Reshaping a minibinder for TraM

A phenylalanine stands on a helix of the transcriptional repressor TraM from Brucella cytisi, its ring offering a flat, oily face among polar neighbors. It belongs to a largely helical site, edged by loops, that is addressed here by a 91-residue minibinder. A structure prediction model supplies every structure and binding outcome below, and none has been measured.

Target sequence: MRSENDTDLATVIRPLIGLTQDLRLATLENIVIDAIRHHRDLVNKSDALFQSLPEECRSGQTTDNPEYVEYIKSAIDMHTHMSGLTTLLGVLGYVPDVN

Starting binder: MRRRKLSLEQLWRRAEFLAENIENYELQARRVEEMIRRAEENGGKSEKSKRALKTLRRYLESIRHVMRFLEELYLETLEEIEEAEEEEEEQ

This is the structural model for those sequences.
Amino acid sequence: MRSENDTDLATVIRPLIGLTQDLRLATLENIVIDAIRHHRDLVNKSDALFQSLPEECRSGQTTDNPEYVEYIKSAIDMHTHMSGLTTLLGVLGYVPDVN
Amino acid sequence: MRRRKLSLEQLWRRAEFLAENIENYELQARRVEEMIRRAEENGGKSEKSKRALKTLRRYLESIRHVMRFLEELYLETLEEIEEAEEEEEEQ
Repeated sequence: MRSENDTDLATVIRPLIGLTQDLRLATLENIVIDAIRHHRDLVNKSDALFQSLPEECRSGQTTDNPEYVEYIKSAIDMHTHMSGLTTLLGVLGYVPDVN
Repeated sequence: MRRRKLSLEQLWRRAEFLAENIENYELQARRVEEMIRRAEENGGKSEKSKRALKTLRRYLESIRHVMRFLEELYLETLEEIEEAEEEEEEQ
């Protein structure tokens, strides 16, 4: 499978663009603000889970450990959410003031 | 349709957002790199250990890919800021 992200990204982001095109600017801005806050929560969660990992899990040798699995899930969530967030920011056209 | 004329304030906010997330991705990369190093030093020769290491290396590649994307956008944003500042000085 070719791993060029332009094609894969277009397949993923086109439905998001379609869903958000007709929204009022204020509504879209609130969706993006919520998404930025959620992304920061995912980063914080992933960091906390990593910091609580037992030392043996940090070697990558304990794939069945529930704490390792939770960390991996959180890392996947954070990484995946970034793609959606960057797409929404592209639709909005600017980074809103979250604070 | 597409609007690109961002104010200087908006450009700096975009740069700050990108820098924040680049820093996070650098941290993630360092964590995975350390996991890989430890796995290489302490790893057994079992198939389970080899699969875990292969998975970590693939994940690291994915992290680096996104980080490069964010860095390209960050540099582009800094260029736009410089251009916007030059336009203000010409006025």

The binder lays its first helix along the site, with its second helix alongside. Each step makes one or more swaps in the working design, the best binder so far, and only a variant predicted to be better replaces it.

What is the expected effect on binding of methionine in place of the binder's Phe17?

Result: It is likely to be greatly impaired. Phe17, on the first helix, nestles against the target's Met82, Leu85, Leu89 and Val95. With methionine, the binder cannot be placed reliably. Both side chains are hydrophobic, so this patch probably needs the breadth and rigidity of the ring.

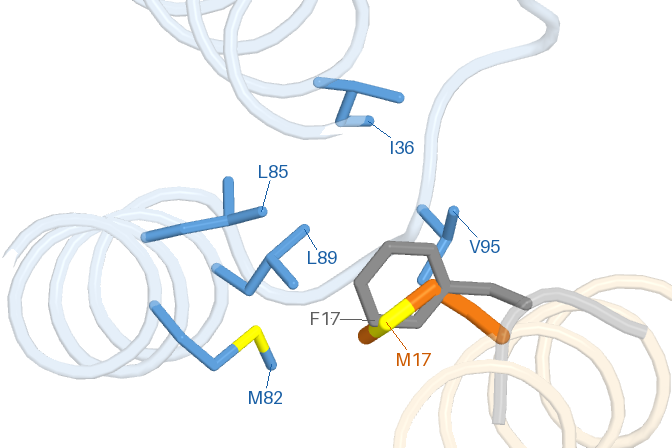
Methionine (new, orange) replaces binder Phe17 (old, gray) beside the target's Ile36, Met82, Leu85, Leu89 and Val95 (blue). These views use one predicted model apiece and draw its polar contacts as dashes; the text goes by what most predictions agree on, which may be fewer bonds.

How does histidine in place of the binder's Arg31 stack up against the working design?

Result: It comes out ahead in predicted binding and is carried forward. Arg31, farther along the first helix, forms a salt bridge with the target's Asp47 and leans on its Phe50. Histidine lies against both and hydrogen bonds to the target's Asp47 and Tyr71. A compact polar ring seems to suit this partly aromatic spot better than a long, charged chain. Other contacts shift too, including a new salt bridge from binder Arg13 to target Asp97.

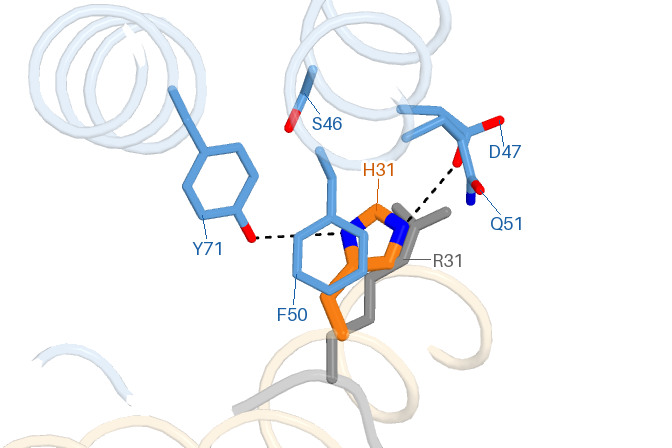
Histidine replaces binder Arg31 near the target's Asp47, Phe50 and Tyr71.

What happens to binding with leucine in place of Phe17, arginine in place of Leu27 and valine in place of Gln28, all on the binder's first helix?

Result: It is predicted to fall steeply. Beforehand, Leu27 rests against the target's Asp47, while Gln28 hydrogen bonds to its Ser46 and touches its Met78. Afterward, no dependable arrangement emerges. Losing the Phe17 ring again is a plausible cause, but the swaps cannot be judged separately.

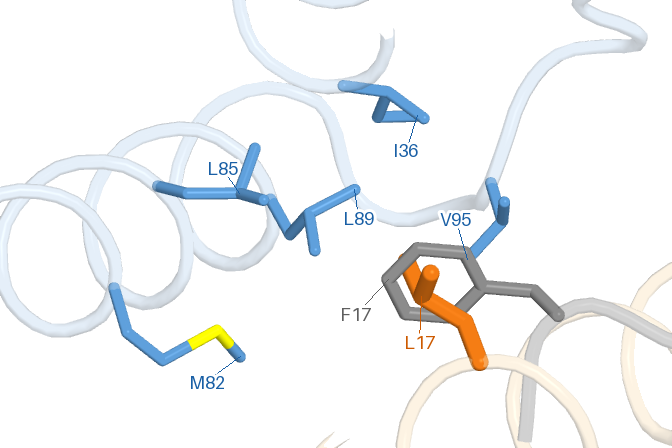
Leucine replaces binder Phe17 near the target's Met82, Leu85, Leu89 and Val95.

Would aspartate in place of the binder's Tyr59 improve on the working design?

Result: No, it is a predicted setback. Tyr59 reaches from the second helix to lie against the target's His79 and hydrogen bond with it. Aspartate, probably too short to span that gap, makes no lasting contact. The salt bridge from binder Glu34 to target Arg58 also disappears.

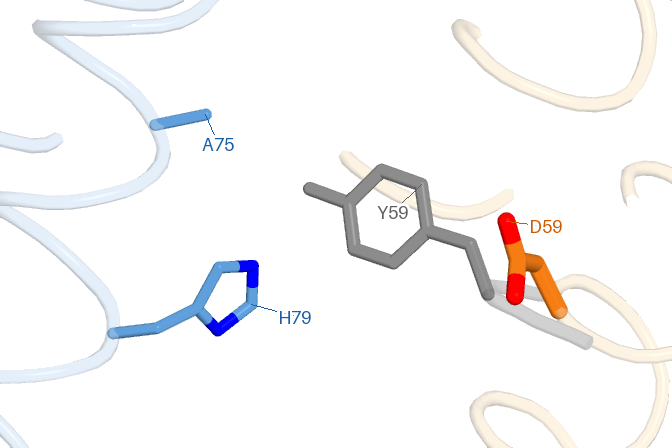
Aspartate replaces binder Tyr59 near the target's Ala75 and His79.

What binding outcome is expected from glutamate in place of the binder's Arg13?

Result: Binding is likely impaired. Arg13, early in the first helix, pairs with Asp97 in the target's tail. Glutamate still touches Asp97, along with the target's Val95, but puts one negative charge beside another. Repulsion is a reasonable explanation.

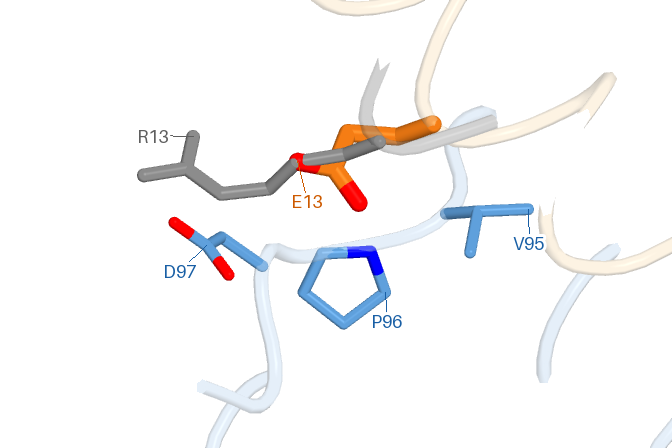
Glutamate replaces binder Arg13 beside the target's Val95, Pro96 and Asp97.

How does the variant with glutamate in place of the binder's Phe69 compare on binding?

Result: It is predicted to be ahead, and it becomes the working design. Neither side chain at this second-helix position touches the target consistently, so the contacts do not explain the gain. Trading an oily ring for a charge might benefit the binder's own surface, but that is conjecture.

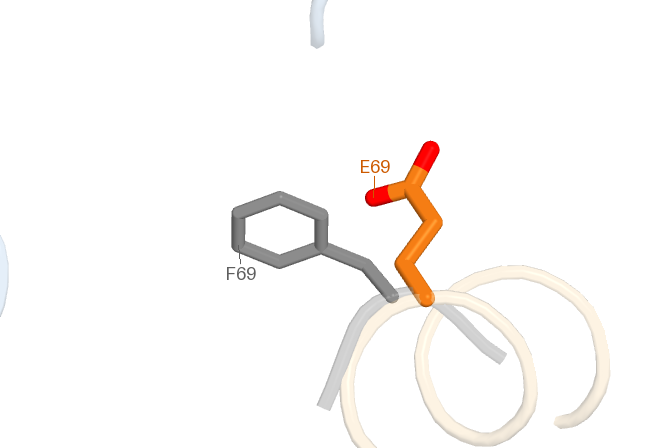
Glutamate replaces binder Phe69, with no target residue close enough to be drawn.

What happens to binding with phenylalanine in place of the binder's Tyr25?

Result: The prediction is a sharp drop. Tyr25, midway along the first helix, only grazes the target's His79 and Met82. Phenylalanine, which lacks just the hydroxyl, sits more firmly against them, and binder Asn21 and Gln28 gain hydrogen bonds to target His39 and Ser46, respectively. These contacts leave the loss unexplained, and they show that a fuller interface need not fare better.

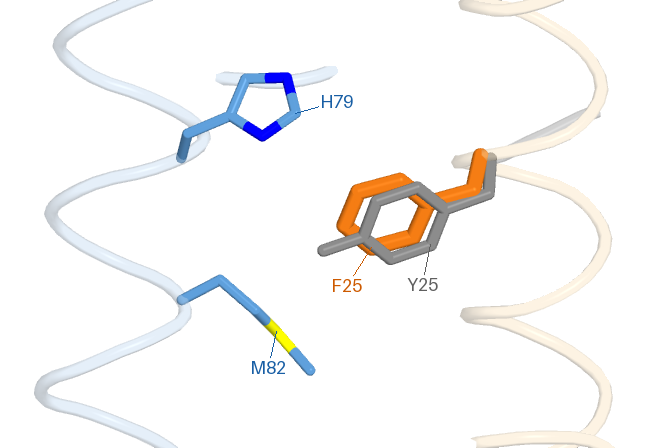
Phenylalanine replaces binder Tyr25 beside the target's His79 and Met82.

Would phenylalanine in place of the binder's Gln28 be an improvement?

Result: No, the model makes it a lateral change, and glutamine stays. Gln28 rests on the target's Met78, while the ring spreads over its Ser46 and Ala75 as well. There appears to be room for bulk here, with no evident reward for supplying it.

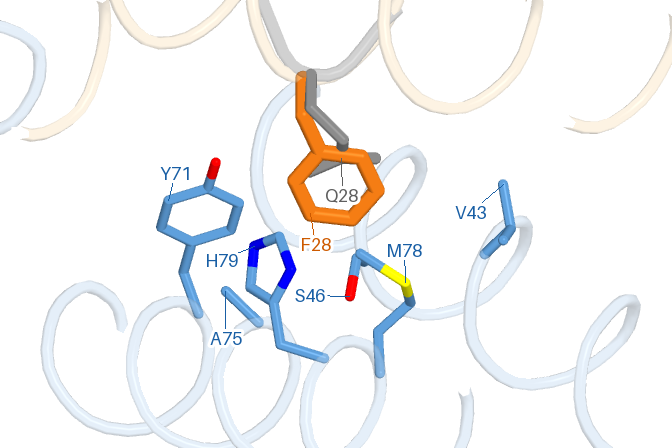
Phenylalanine replaces binder Gln28 near the target's Ser46, Ala75 and Met78.

What is the expected outcome of arginine in place of the binder's Glu76?

Result: Binding is likely comparable. This second-helix position has no stable contact with the target before or after, which may be why reversing its charge matters so little. Binder Arg13 picks up a contact with target Val95, to no apparent benefit.

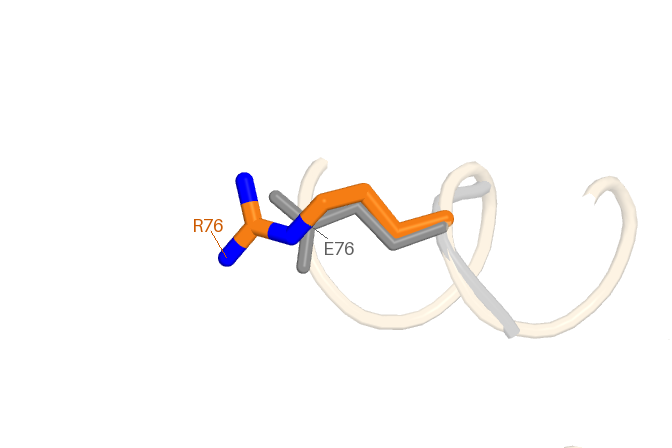
Arginine replaces binder Glu76, with no target residue near enough to show.

How does glycine in place of the binder's Ala39 measure up?

Result: It is roughly level in predicted binding. Ala39, near the end of the first helix, just brushes Ser59 and Gln61 in a target loop, and so does glycine. The methyl group seems to contribute little.

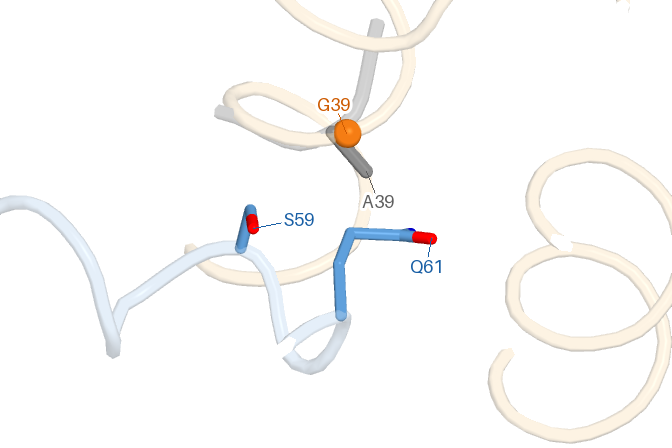
Glycine replaces binder Ala39 beside the target's Ser59 and Gln61.

What happens to binding when the binder has glutamine in place of Arg4, phenylalanine in place of Arg13 and aspartate in place of Leu27?

Result: It is expected to go down a long way. Position 4, in a loop, stays clear of the target either way. Phe13 touches the target's Val95 and Asp97 but cannot form a salt bridge, and Asp27 gives up leucine's contact with target Asp47. Binder His31 loses its hydrogen bond to target Tyr71, and binder Glu34 parts from target Phe50 and Arg58. An acid at 27 may be unwelcome near the target's Asp47, though no single swap can be blamed.

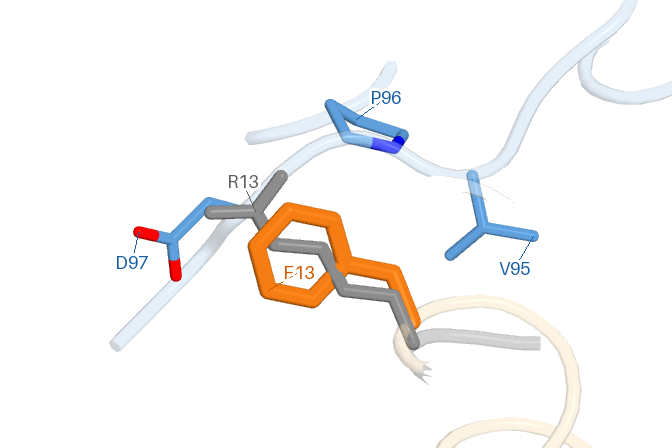
Phenylalanine replaces binder Arg13 near the target's Val95, Pro96 and Asp97.

Would isoleucine in place of the binder's Arg14 strengthen the design?

Result: No, a major setback is predicted. Arg14, on the first helix, skims the target's Val95. Isoleucine makes a firmer contact there, while binder Gln10 loses touch with target Tyr94. The contacts hardly account for so large a drop. One possibility is that a side chain branched so near the backbone sits less comfortably in the helix.

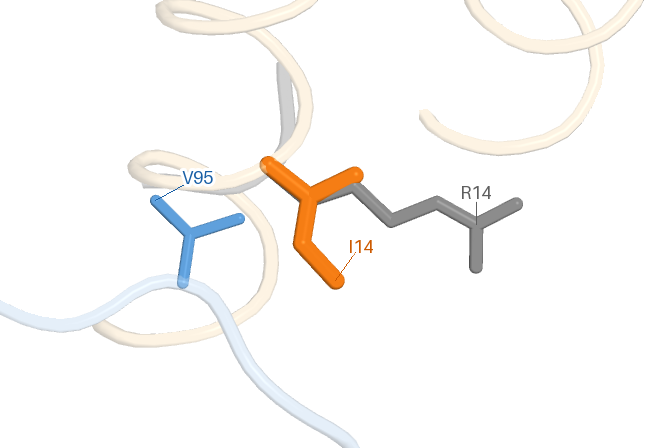
Isoleucine replaces binder Arg14 beside the target's Val95.

What effect on binding is expected from histidine in place of the binder's Ala39?

Result: It is likely to be comparable. Histidine turns alanine's faint contacts into a hydrogen bond with the backbone of the target's Ser59 and closer contact with its Gln61. Since glycine is also level, this edge of the interface looks tolerant of both small and large side chains.

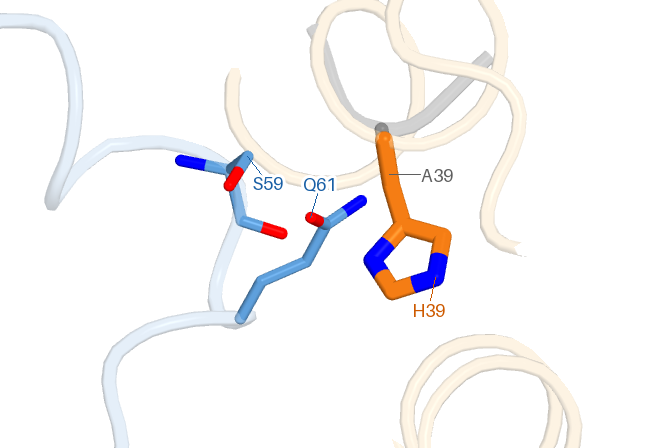
Histidine replaces binder Ala39 near the target's Ser59 and Gln61.

How does glutamine in place of the binder's Arg13 stack up?

Result: Predicted binding is about even. Glutamine touches the target's Val95 and Asp97 without the salt bridge, and binder Glu9 comes near the like-charged Asp97. The salt bridge therefore seems dispensable. Set beside the glutamate result, this suggests that avoiding a negative charge at position 13 matters more than keeping a positive one.

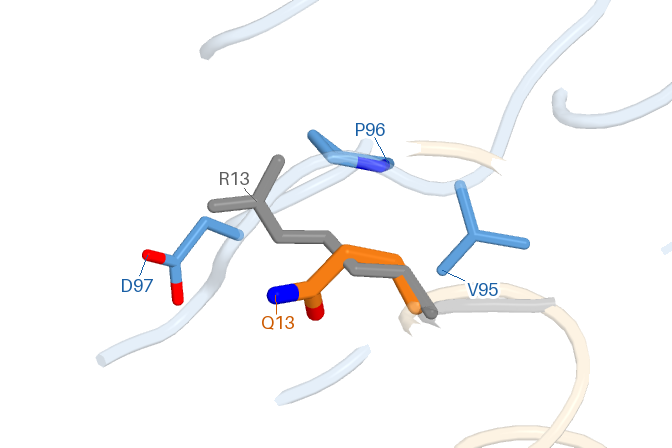
Glutamine replaces binder Arg13 beside the target's Val95, Pro96 and Asp97.

What happens to binding with alanine in place of the binder's Met35?

Result: It likely plunges, according to the model. Met35 lies against the target's Phe50, one helical turn beyond binder His31. With alanine, the binder's position becomes uncertain. A long hydrophobic side chain is probably needed to cover the target's ring, which a lone methyl group cannot do.

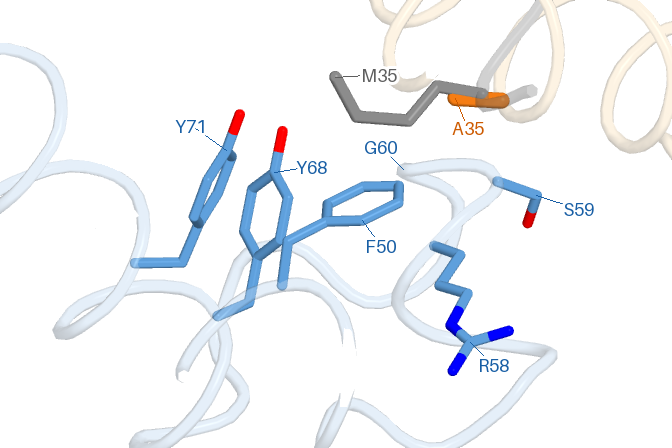
Alanine replaces binder Met35 near the target's Phe50, Arg58, Tyr68 and Tyr71.

Would the binder improve with glutamine in place of Asn21, alanine in place of Arg38 and histidine in place of Leu56?

Result: Yes, an improvement is predicted, and all three swaps enter the working design. On the first helix, the longer Gln21 keeps asparagine's contact with the target's Met82 and adds a hydrogen bond to its His39. Ala38 still touches the target's Arg58 and Ser59, but no longer puts a positive charge beside Arg58. On the second helix, His56 hydrogen bonds to the backbone of target Ser59, which leucine scarcely reaches. Each change is chemically plausible, but none is tested alone, so the credit belongs to the set.

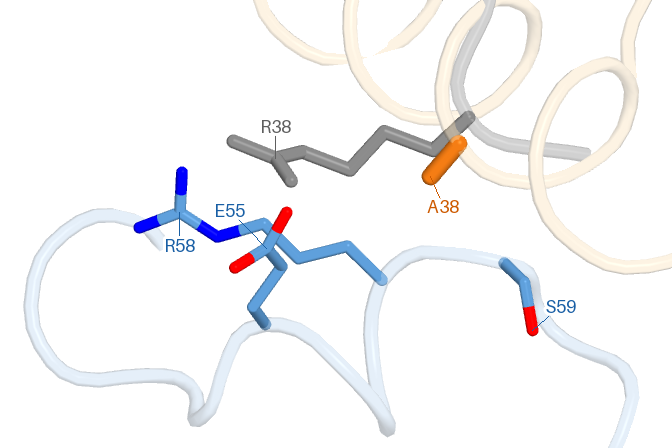
Alanine replaces binder Arg38 near the target's Glu55, Arg58 and Ser59.

What is the expected outcome of aspartate in place of the binder's Glu34?

Result: Binding is likely comparable, so glutamate stays. Glu34, on the first helix, touches the target's Phe50 and forms a salt bridge with its Arg58. The shorter aspartate keeps only the Phe50 contact, suggesting that this salt bridge also adds little.

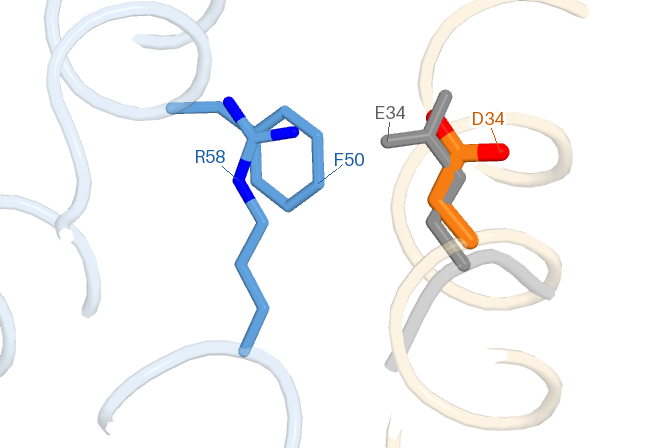
Aspartate replaces binder Glu34 beside the target's Phe50 and Arg58.

The best design overall carries Gln21, His31, Ala38, His56 and Glu69. Its predicted binding is far better than that of the starting binder, and its interface is modelled with confidence.

Final binder: MRRRKLSLEQLWRRAEFLAEQIENYELQARHVEEMIRAAEENGGKSEKSKRALKTHRRYLESIRHVMRELEELYLETLEEIEEAEEEEEEQ

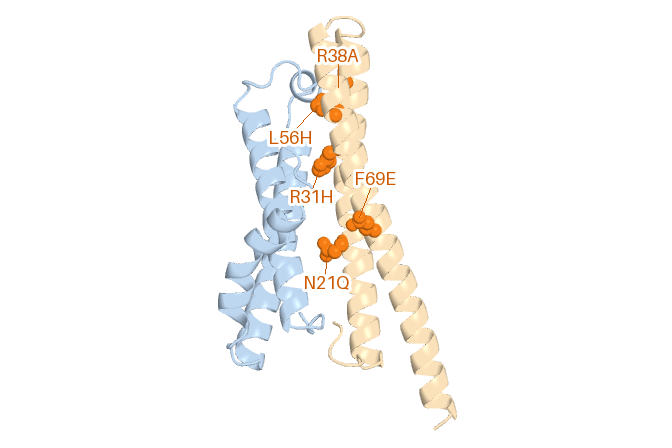
The whole final complex shows the target in pale blue, the binder in pale orange and the side chains that differ from the start as orange spheres.

So what does TraM want from a binder? The predictions favor hydrophobic anchors spaced along one helix: phenylalanine at binder position 17 for the target's Ile36, Met82, Leu85, Leu89 and Val95, and a long side chain such as methionine at 35 for the target's Phe50. They favor polar rings nearby, with histidine at 31 bonding to target Asp47 and Tyr71, and tyrosine at 59 reaching target His79. Gln21, Ala38 and His56 are favored as a group. The binder's Tyr25, Arg14 and Glu69 are also preferred over the alternatives tried, for reasons the contacts leave open.

The predictions allow some freedom at binder positions 28, 34, 39 and 76, and accept either arginine or glutamine at 13. They argue against trimming the anchors, putting an acid at 13 beside target Asp97, shortening Tyr59 to aspartate, or making positions 14 and 25 oilier merely to gain contact.